# Fitting an antibody to an Fe-S metabolism associated domain

Our target is the Fe-S metabolism associated domain protein of Micavibrio aeruginosavorus.

Target sequence: MSETTLDDLIGSFSLFDDWEDKYRYIIDLGRRVPVMDPALKVDEHFVKGCTSKVWMIAGWRDGRFHFEADSDAQIIRGLIYILMLAYEGKDRAGVESVDIQQIFSDLELDQHLSPNRRNGFFAMVEKIMALARLGDA

Starting antibody Fv: VH: QVQLQQSAAELARPGASVKMSCKASGYSFEIYDMHWIKQRPGQGLEWIGYIWSYYDDTEYNQKFRDKTTLTADKSSSTAYMQLSSLTSEDSAVYYCARLDPLSEDIDYWGQGTLVTVSA VL: QAVVTQESALTTSPGETVTLTCRSSTGAVGTGYDANWVQEKPDHLFTGLIGGTSNRLPGVPARFSGSLIGDKAALTITGAQTEDEAIYFCALTEDDRVVFGGGTKLTVL

Structure prediction before any mutation:
């Protein structure tokens, strides 16, 4: 049975005693990211500021935020899943209230990501927020 | 204690192939990259490529793409590199090194495998 | 393909502070690349010193530090010791791809 909420993920993460088990949990999350339709993997959907290729599209449906993302790097797909749990399906107030810095710290990513991977993670966050500001569709 | 133990030196003829090994211990082999690096005598280091066995991912430096094959056996925590169609330019010491995919730190190195190609 | 440039050789004395640098031909360290520093001692003994440009790896003496100086990575040895005589390689990483510099031979007299 798969984890389905961010709180469940953080709770499960906190039960591991060492970083290797936490790390394995994060990289396994990448298996849960749906493969994006290849027709959508085009340059206009690139997330700028990532060294890996990351595609992202998003919009609003019935007052709820929806986005899809994919990457050619498996470790990045794990990070994408974390962002999906944080932002997918939220209303505008919910999207604006996500404390991504706290989530990043709770998952110990601030201690373990290279500078480039950290920059890429927050470039994805900026893209999410920019797409959310374009308004309800 | 992390250790990377590489196989013994190889002496080969031009046109042959060699396969060397890098046995890892002291950590979970599959969650880290294993990188391979070439050093010719008195020269710098050349990156060959890596294997990340958790997802069966490989990547090669284009210079070595047709020269090398990287494989791994998770059950024995061992990475392998095969060099094919050997020439004198392949005479070098070859190292394995561990890289963390999240931090991109290169922290532990094997002792090297000397390959000598002699006509 | 990036070319990673390091000083070919530097000389220092025991107790002195010495700084080695590393730059890429195609991008700034810190915005396009992360830097690792690796020490090579006689008999092909390689030891990782610094990762993530400034993070000292476990077991590495505190006299070794990594930093940015402009768009270059820097390795500083504060209070050099005779056993620090070695070749120091910069390795620039981008999405698990690695490019090594030519190495700096440090002589400690």
């Amino acid at each position: 049975m798969s984890e389905t909420t961010l709180d469940d993920l953080i709770g499960s993460f906190s039960l591991f005693d060492d970083w290797e088990d936490k790390y394995r949990y994060i990289i396994d999350l990448g298996r849960r990211v749906p493969v994006m339709d290849p027709a959508l993997k085009v340059d206009e959907h690139f997330v700028k500021g990532c060294t890996s290729k990351v595609w992202m599209i998003a919009g609003w449906r019935d007052g709820r935020f929806h986005f899809e993302a994919d990457s050619d790097a498996q470790i990045i797909r794990g990070l994408i899943y974390i962002l999906m749990l944080a932002y997918e399906g939220k209303d505008r107030a919910g999207v604006e209230s996500v404390d991504i810095q706290q989530i990043f710290s709770d998952l110990e990513l601030d201690q373990h990501l290279s500078p480039n991977r950290r920059n890429g993670f927050f470039a994805m966050v900026e893209k999410i927020m920019a797409l959310a500001r374009l308004g309800d569709a | 204690q992390v250790q990377l133990q590489q196989s013994a030196a190889e002496l080969a003829r031009p046109g042959a192939s060699v396969k060397m090994s890098c046995k890892a211990s002291g950590y979970s082999f599959e969650i880290y990259d294993m990188h391979w690096i070439k050093q010719r005598p008195g020269q710098g280091l050349e990156w060959i490529g890596y294997i990340w066995s958790y997802y069966d991912d490989t990547e090669y430096n284009q210079k070595f793409r047709d020269k090398t094959t990287l494989t791994a056996d998770k059950s024995s925590s061992t990475a392998y590199m095969q060099l094919s169609s050997l020439t004198s330019e392949d005479s070098a010491v070859y190292y394995c090194a561990r890289l963390d995919p999240l931090s991109e730190d290169i922290d532990y190195w094997g002792q090297g495998t000397l390959v000598t190609v002699s006509a | 393909q990036a070319v990673v440039t390091q000083e070919s050789a530097l000389t220092t004395s025991p107790g002195e502070t010495v700084t080695l640098t590393c730059r890429s031909s195609t991008g700034a360290v810190g915005t396009g690349y992360d830097a690792n520093w690796v020490q090579e001692k006689p008999d092909h003994l390689f030891t990782g010193l610094i990762g993530g440009t400034s993070n000292r790896l476990p077991g590495v003496p505190a006299r070794f530090s990594g930093s940015l100086i402009g768009d270059k990575a820097a390795l500083t040895i504060t209070g050099a010791q005779t056993e620090d005589e070695a070749i120091y390689f910069c390795a620039l990483t981008e999405d698990d791809r690695v490019v090594f510099g030519g190495g700096t031979k440090l002589t400690v007299l």

The site is mostly helical. One stretch, from Trp19 to Arg31, mixes hydrophobic and charged side chains. Gln74 and Ile75, a loop bearing Thr51 and Ser52, and the segment from Gln111 to Arg117 supply most of the rest.

Antibody residues carry H: or L: for the heavy or light chain, and target residues have no prefix. Numbering runs sequentially along each chain. All structures and binding outcomes here come from computational prediction, not measurement.

## The heavy-chain loops along the Tyr23 helix

Q: What happens when we combine H:S28Q, H:Y54N and H:D57S?

A: Predicted binding is about the same, so the starting design remains the parent sequence, the best so far and the basis of the next mutant. H:Asn54 gives up the tyrosine's contacts with Arg24, Ile27 and Asp28 but adds a hydrogen bond to Arg31. H:Gln28 reaches Asp21, and H:Ser57 loses only a faint touch with Gln74. Gains and losses may cancel.

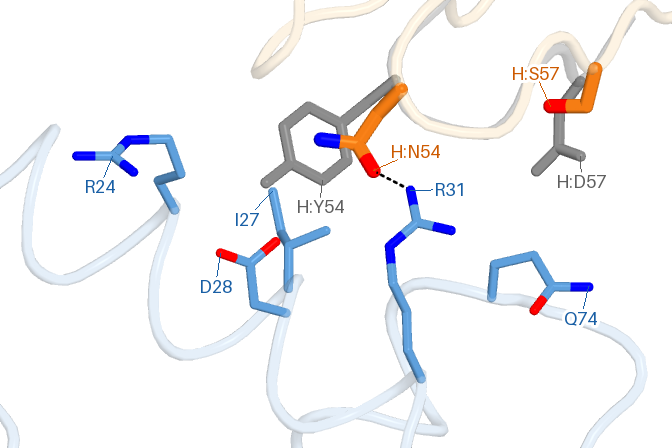
H:Y54N and H:D57S near Arg24, Ile27, Asp28, Arg31 and Gln74, with old side chains gray, new ones orange and target residues blue. These views use one predicted model apiece and draw its polar contacts as dashes; the discussion ignores those that don't recur across predictions.

Q: What does H:P101G do in CDR-H3?

A: This mutant is predicted to bind more tightly and becomes the parent sequence. The backbone at this position already bonds to Arg117, and with glycine it also bonds to Tyr23. Glycine has the amide hydrogen and flexibility that proline lacks, which may help the loop settle.

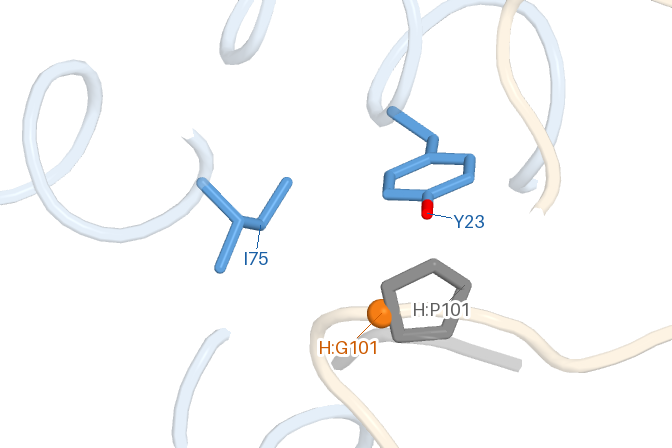
H:P101G beside Tyr23 and Ile75.

Q: And H:D100P, one position earlier?

A: It is predicted to bind more weakly and is dropped. In the parent sequence, H:Asp100 hydrogen-bonds to Trp19 and lies against Tyr23. Proline's side chain cannot make that bond and only grazes Tyr23, which probably accounts for the loss.

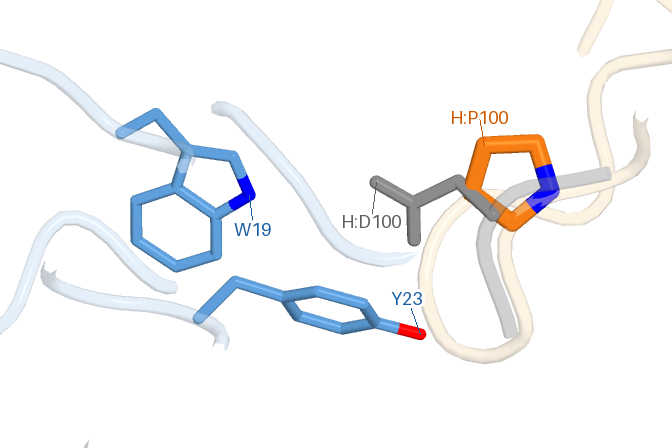
H:D100P with Trp19 and Tyr23.

## The hydrophobic pocket and its borders

Q: How do H:Y54K, H:L102M and L:G30Y fare together?

A: The mutant is predicted to bind much more weakly, so the parent sequence stays. H:Met102 meets the same pocket as leucine: Trp19, Tyr23, Ile26, Ile75, Leu79 and Leu113. H:Lys54 forms a salt bridge with Asp28 but leaves Arg31, and L:Tyr30 makes no lasting contact. Elsewhere, H:Glu30 loses its salt bridge with Arg24. No single edit can be blamed.

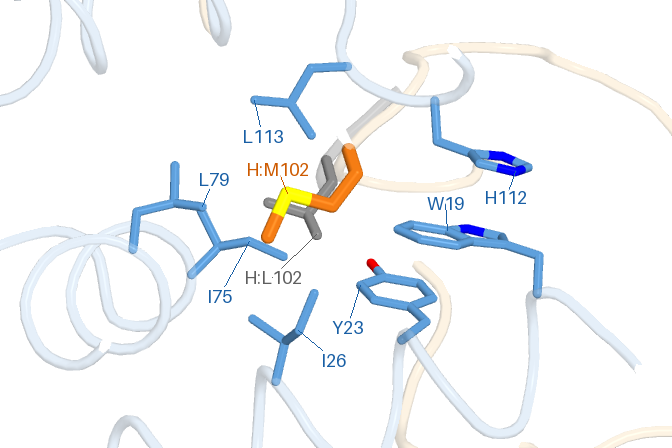
H:L102M among Trp19, Tyr23, Ile26, Ile75, Leu79 and Leu113.

Q: What if L:D96S removes a charge from CDR-L3?

A: Predicted binding is essentially unchanged, and the edit is not adopted here. A salt bridge with Arg117 becomes a hydrogen bond, suggesting that a neutral polar partner is enough at this position.

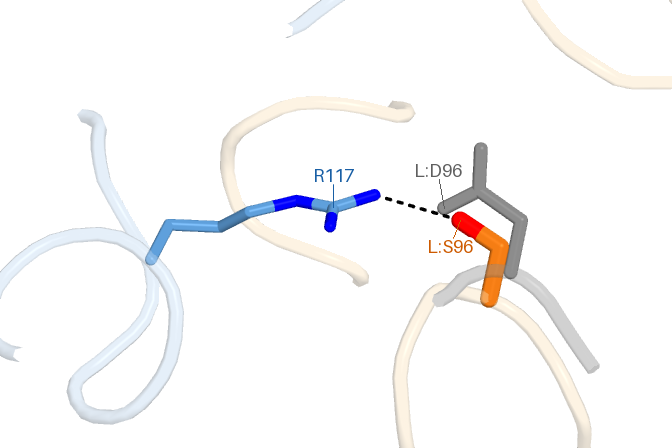
L:D96S next to Arg117.

Q: What follows from H:Y32G, H:Y55R and L:Y33L?

A: This combination is predicted to bind far more weakly and is discarded. It cannot be placed reliably on the target, so we can reason only from what is removed. H:Tyr32 rests against Glu20 and Tyr23, H:Tyr55 rests against Gln74, and L:Tyr33 just brushes Asn116. Losing the heavy-chain rings is a plausible cause.

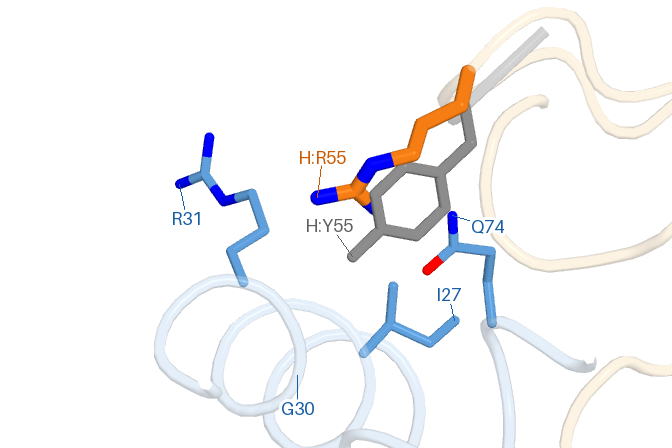
H:Y55R overlaid on the parent's pose, near Ile27, Gly30, Arg31 and Gln74.

Q: Suppose H:Y55R comes with L:Y33F and L:D95S instead?

A: The mutant is predicted to bind much more weakly, and we keep the parent sequence. H:Arg55 bonds to Gln74 but brings positive charge near Arg77. L:Ser95 bonds to Thr51, giving up Ser52 and a salt bridge with Arg117, while L:Phe33 still skims Asn116. Either the repulsion or the lost bridge could contribute.

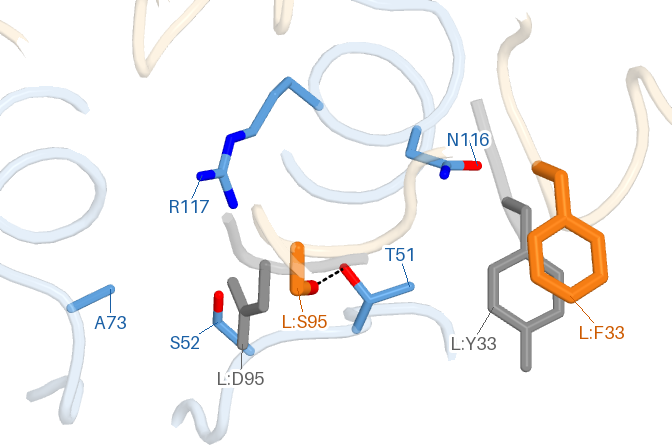
L:D95S and L:Y33F with Thr51, Ser52, Asn116 and Arg117.

Q: What do you expect from H:Y54W, H:L102R and L:D34F?

A: Together they are predicted to bind far more weakly and are rejected. No dependable complex emerges. Arginine would put a charge into leucine's hydrophobic pocket, phenylalanine cannot reproduce the hydrogen bonds from L:Asp34 to Ser114 and the Asn116 backbone, and tryptophan lacks the hydroxyl suited to Asp28. Any of these may matter.

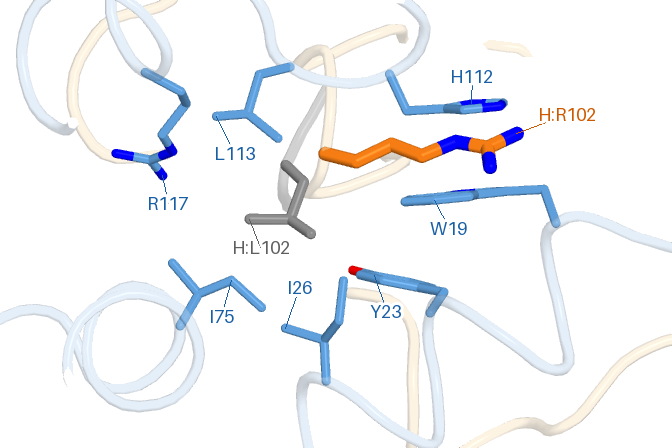
H:L102R superimposed on the parent's pose, among Trp19, Tyr23, Ile75, Leu113 and Arg117.

## Around Tyr23, Glu20 and Gln74

Q: How does CDR-H3 respond to H:G101H?

A: The mutant is predicted to bind more weakly, so glycine stays. Histidine keeps the backbone bonds to Tyr23 and Arg117 and adds packing against Tyr23 and Ile75, so the contacts do not explain the result. Since glycine outperforms both proline and histidine, small size or backbone freedom may be what counts.

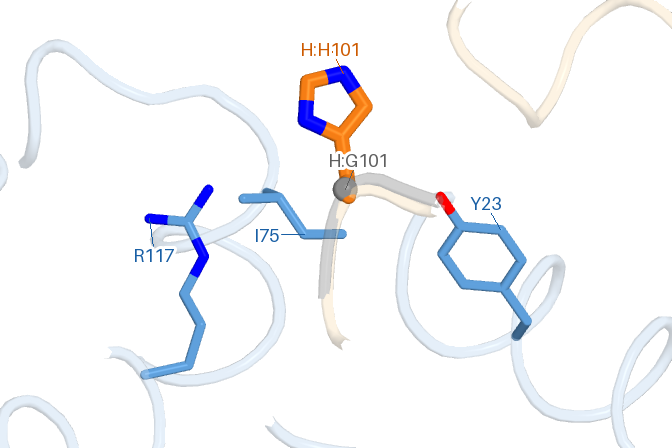
H:G101H with Tyr23, Ile75 and Arg117.

Q: What about H:Y27H in CDR-H1?

A: It is predicted to bind about as tightly as the parent sequence, which is retained. Either ring makes only glancing contact with Glu20, consistent with a peripheral position.

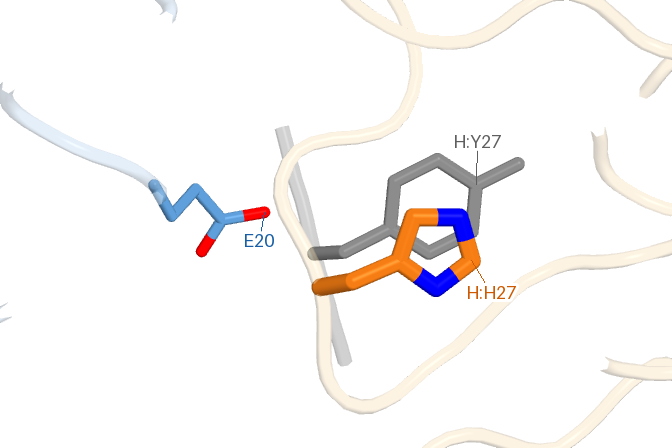
H:Y27H beside Glu20.

Q: Where do H:Y32L, H:L102E and L:D34S take us?

A: This mutant is predicted to bind far more weakly and is set aside. Its placement is too uncertain to read contacts from. Burying glutamate in leucine's pocket would probably be costly, but the edits also remove the ring lying against Glu20 and Tyr23 and the carboxylate facing Ser114 and Asn116.

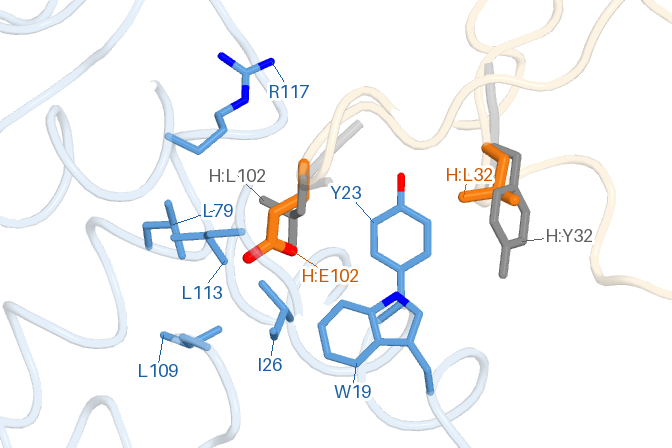
H:L102E and H:Y32L laid onto the parent's pose, with Trp19, Tyr23, Ile26, Leu79 and Leu113.

Q: What does H:Y55N do alone?

A: It is predicted to bind much more weakly, and tyrosine is kept. Asparagine scarcely reaches Gln74, against which the ring sits. H:Trp52 also loses Ile75, and H:Leu102 loses Ile26, although H:Glu104 gains a salt bridge with Arg117. The tyrosine may therefore help seat the surrounding interface, which would also fit both mutants carrying arginine here.

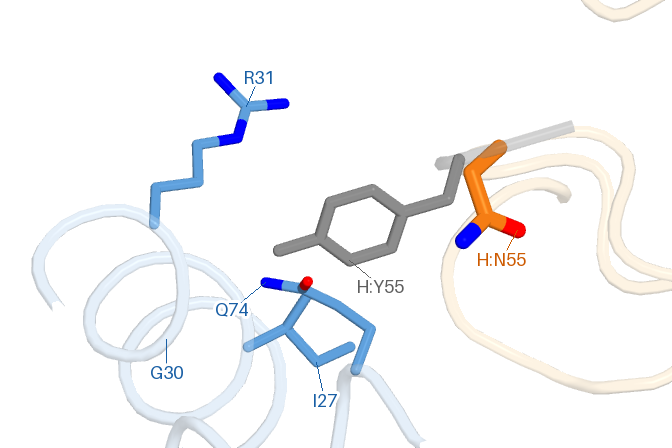
H:Y55N near Ile27, Gly30, Arg31 and Gln74.

## The polar rim

Q: What is the effect of H:E30D, H:D57E and L:E94H?

A: The mutant is predicted to bind more tightly, and all three edits enter the parent sequence. The shorter H:Asp30 keeps the salt bridge with Arg24, while H:Glu57 remains marginal at Gln74. L:His94 rests against Thr51, which glutamate only grazes, and H:Tyr55 gains contact with Arg31. Better packing may help, though no edit is isolated.

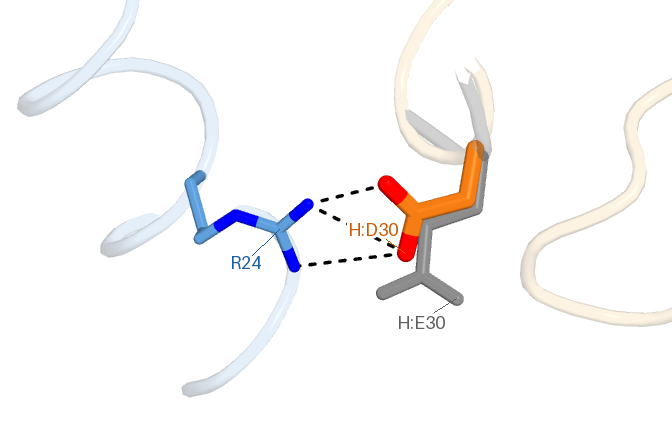
H:E30D facing Arg24.

Q: How do H:S28T, H:D100N and L:Y33L compare with this new parent sequence?

A: They are predicted to bind more weakly and are not kept. H:Thr28 retains hydrogen bonding to Glu20 but loses packing there, and L:Leu33 still only brushes Asn116. Both H:Asn100 and H:Leu102 lose hold of Trp19. Proline at H:100 also breaks the Trp19 bond, making that loss a reasonable suspect.

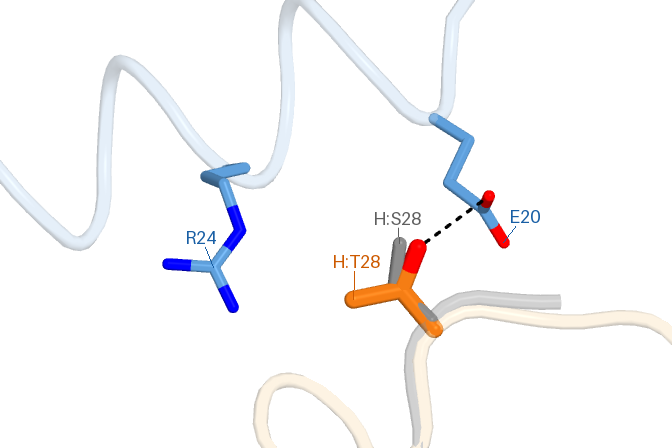
H:S28T with Glu20 and Arg24.

Q: What happens when H:M34I and L:N55K accompany L:D96S?

A: This mutant is predicted to bind more tightly and becomes the parent sequence. H:Ile34, like methionine, has no stable target contact, L:Lys55 just reaches Gln111, and L:Ser96 again swaps the Arg117 salt bridge for a hydrogen bond. Because L:D96S alone is neutral in an earlier parent sequence, its companions may be contributing, but the contacts do not show how.

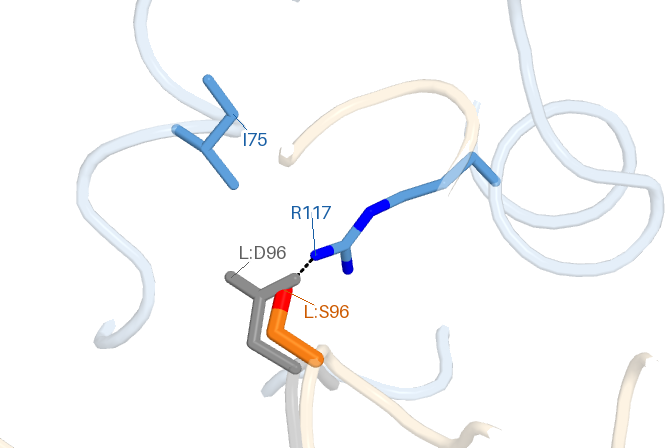
L:D96S with Ile75 and Arg117.

## CDR-H2 and the neighboring pocket

Q: What comes of H:Y32W, H:W52N and H:Y54G?

A: The combination is predicted to bind much more weakly and is dropped. H:Trp32 keeps Glu20 but loses Tyr23. H:Asn52 gives up the tryptophan's packing against Ile27, Gln74 and Ile75, and H:Gly54 offers only a backbone bond to Arg31. The combined loss of aromatic packing is the likely cause.

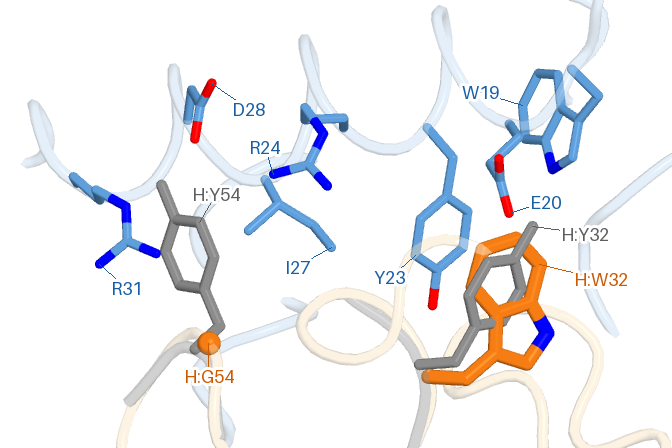
H:Y32W and H:Y54G along Glu20, Tyr23, Ile27, Asp28 and Arg31.

Q: And what of H:E57M, H:L102N and L:G30L?

A: The mutant is predicted to bind far more weakly, leaving the parent sequence in place. It yields no trustworthy bound arrangement. H:Glu57 and L:Gly30 hardly engage the target, whereas H:Leu102 fills the pocket, so suspicion falls on the polar asparagine, without proof.

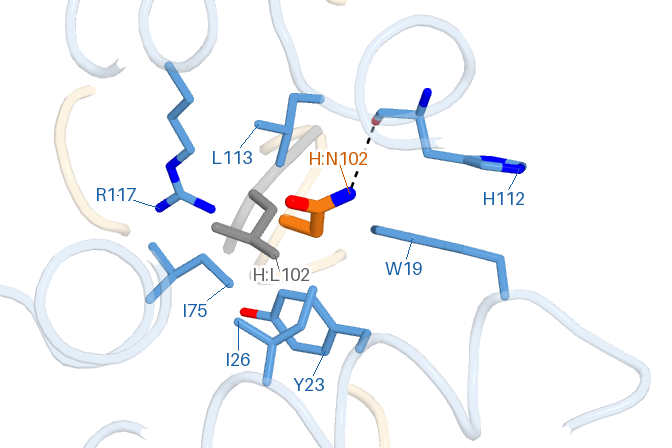
H:L102N overlaid on the parent's pose, among Trp19, Tyr23, Ile26, Ile75 and Leu113.

## What the target wants

The best design carries H:E30D, H:M34I, H:D57E, H:P101G, L:N55K, L:E94H and L:D96S. It is predicted to bind much more tightly than the start, and its interface is modelled with confidence.

Final sequence: VH: QVQLQQSAAELARPGASVKMSCKASGYSFDIYDIHWIKQRPGQGLEWIGYIWSYYDETEYNQKFRDKTTLTADKSSSTAYMQLSSLTSEDSAVYYCARLDGLSEDIDYWGQGTLVTVSA VL: QAVVTQESALTTSPGETVTLTCRSSTGAVGTGYDANWVQEKPDHLFTGLIGGTSKRLPGVPARFSGSLIGDKAALTITGAQTEDEAIYFCALTHDSRVVFGGGTKLTVL

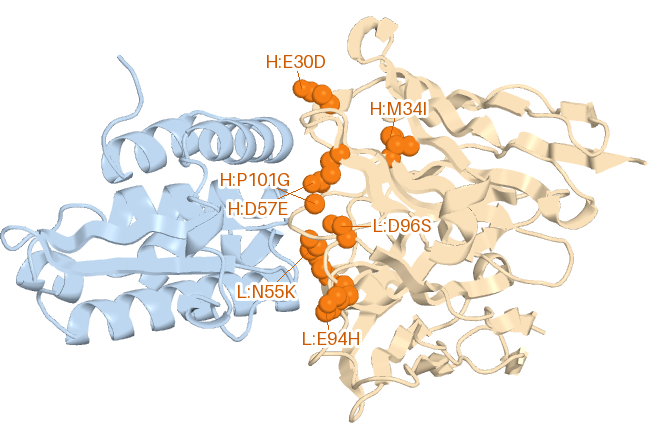
The final complex, with the target pale blue, the antibody pale orange and side chains that differ from the start as orange spheres.

At the center, the predictions favor H:Leu102 in the hydrophobic pocket, with its backbone bonded to Ser114. Every replacement fares poorly, even methionine, though always alongside other edits. Single edits give firmer support to flexible H:Gly101 and to H:Asp100, the partner of Trp19.

Around this center, they favor aromatic rings: H:Tyr32 against Glu20 and Tyr23, H:Trp52 against Ile27 and Ile75, and most clearly H:Tyr55 against Gln74. H:Tyr54 covers Ile27 and Arg31, although asparagine is tolerated there in one combination.

At the rim, the favored design pairs H:Asp30 with Arg24, L:Asp34 with Ser114 and Asn116, and L:Asp95 with Arg117, while serine suffices at L:96. The predictions argue against putting charged or polar side chains into the pocket, stripping away the aromatic rings, placing proline at H:100 or H:101, or adding bulk at H:101.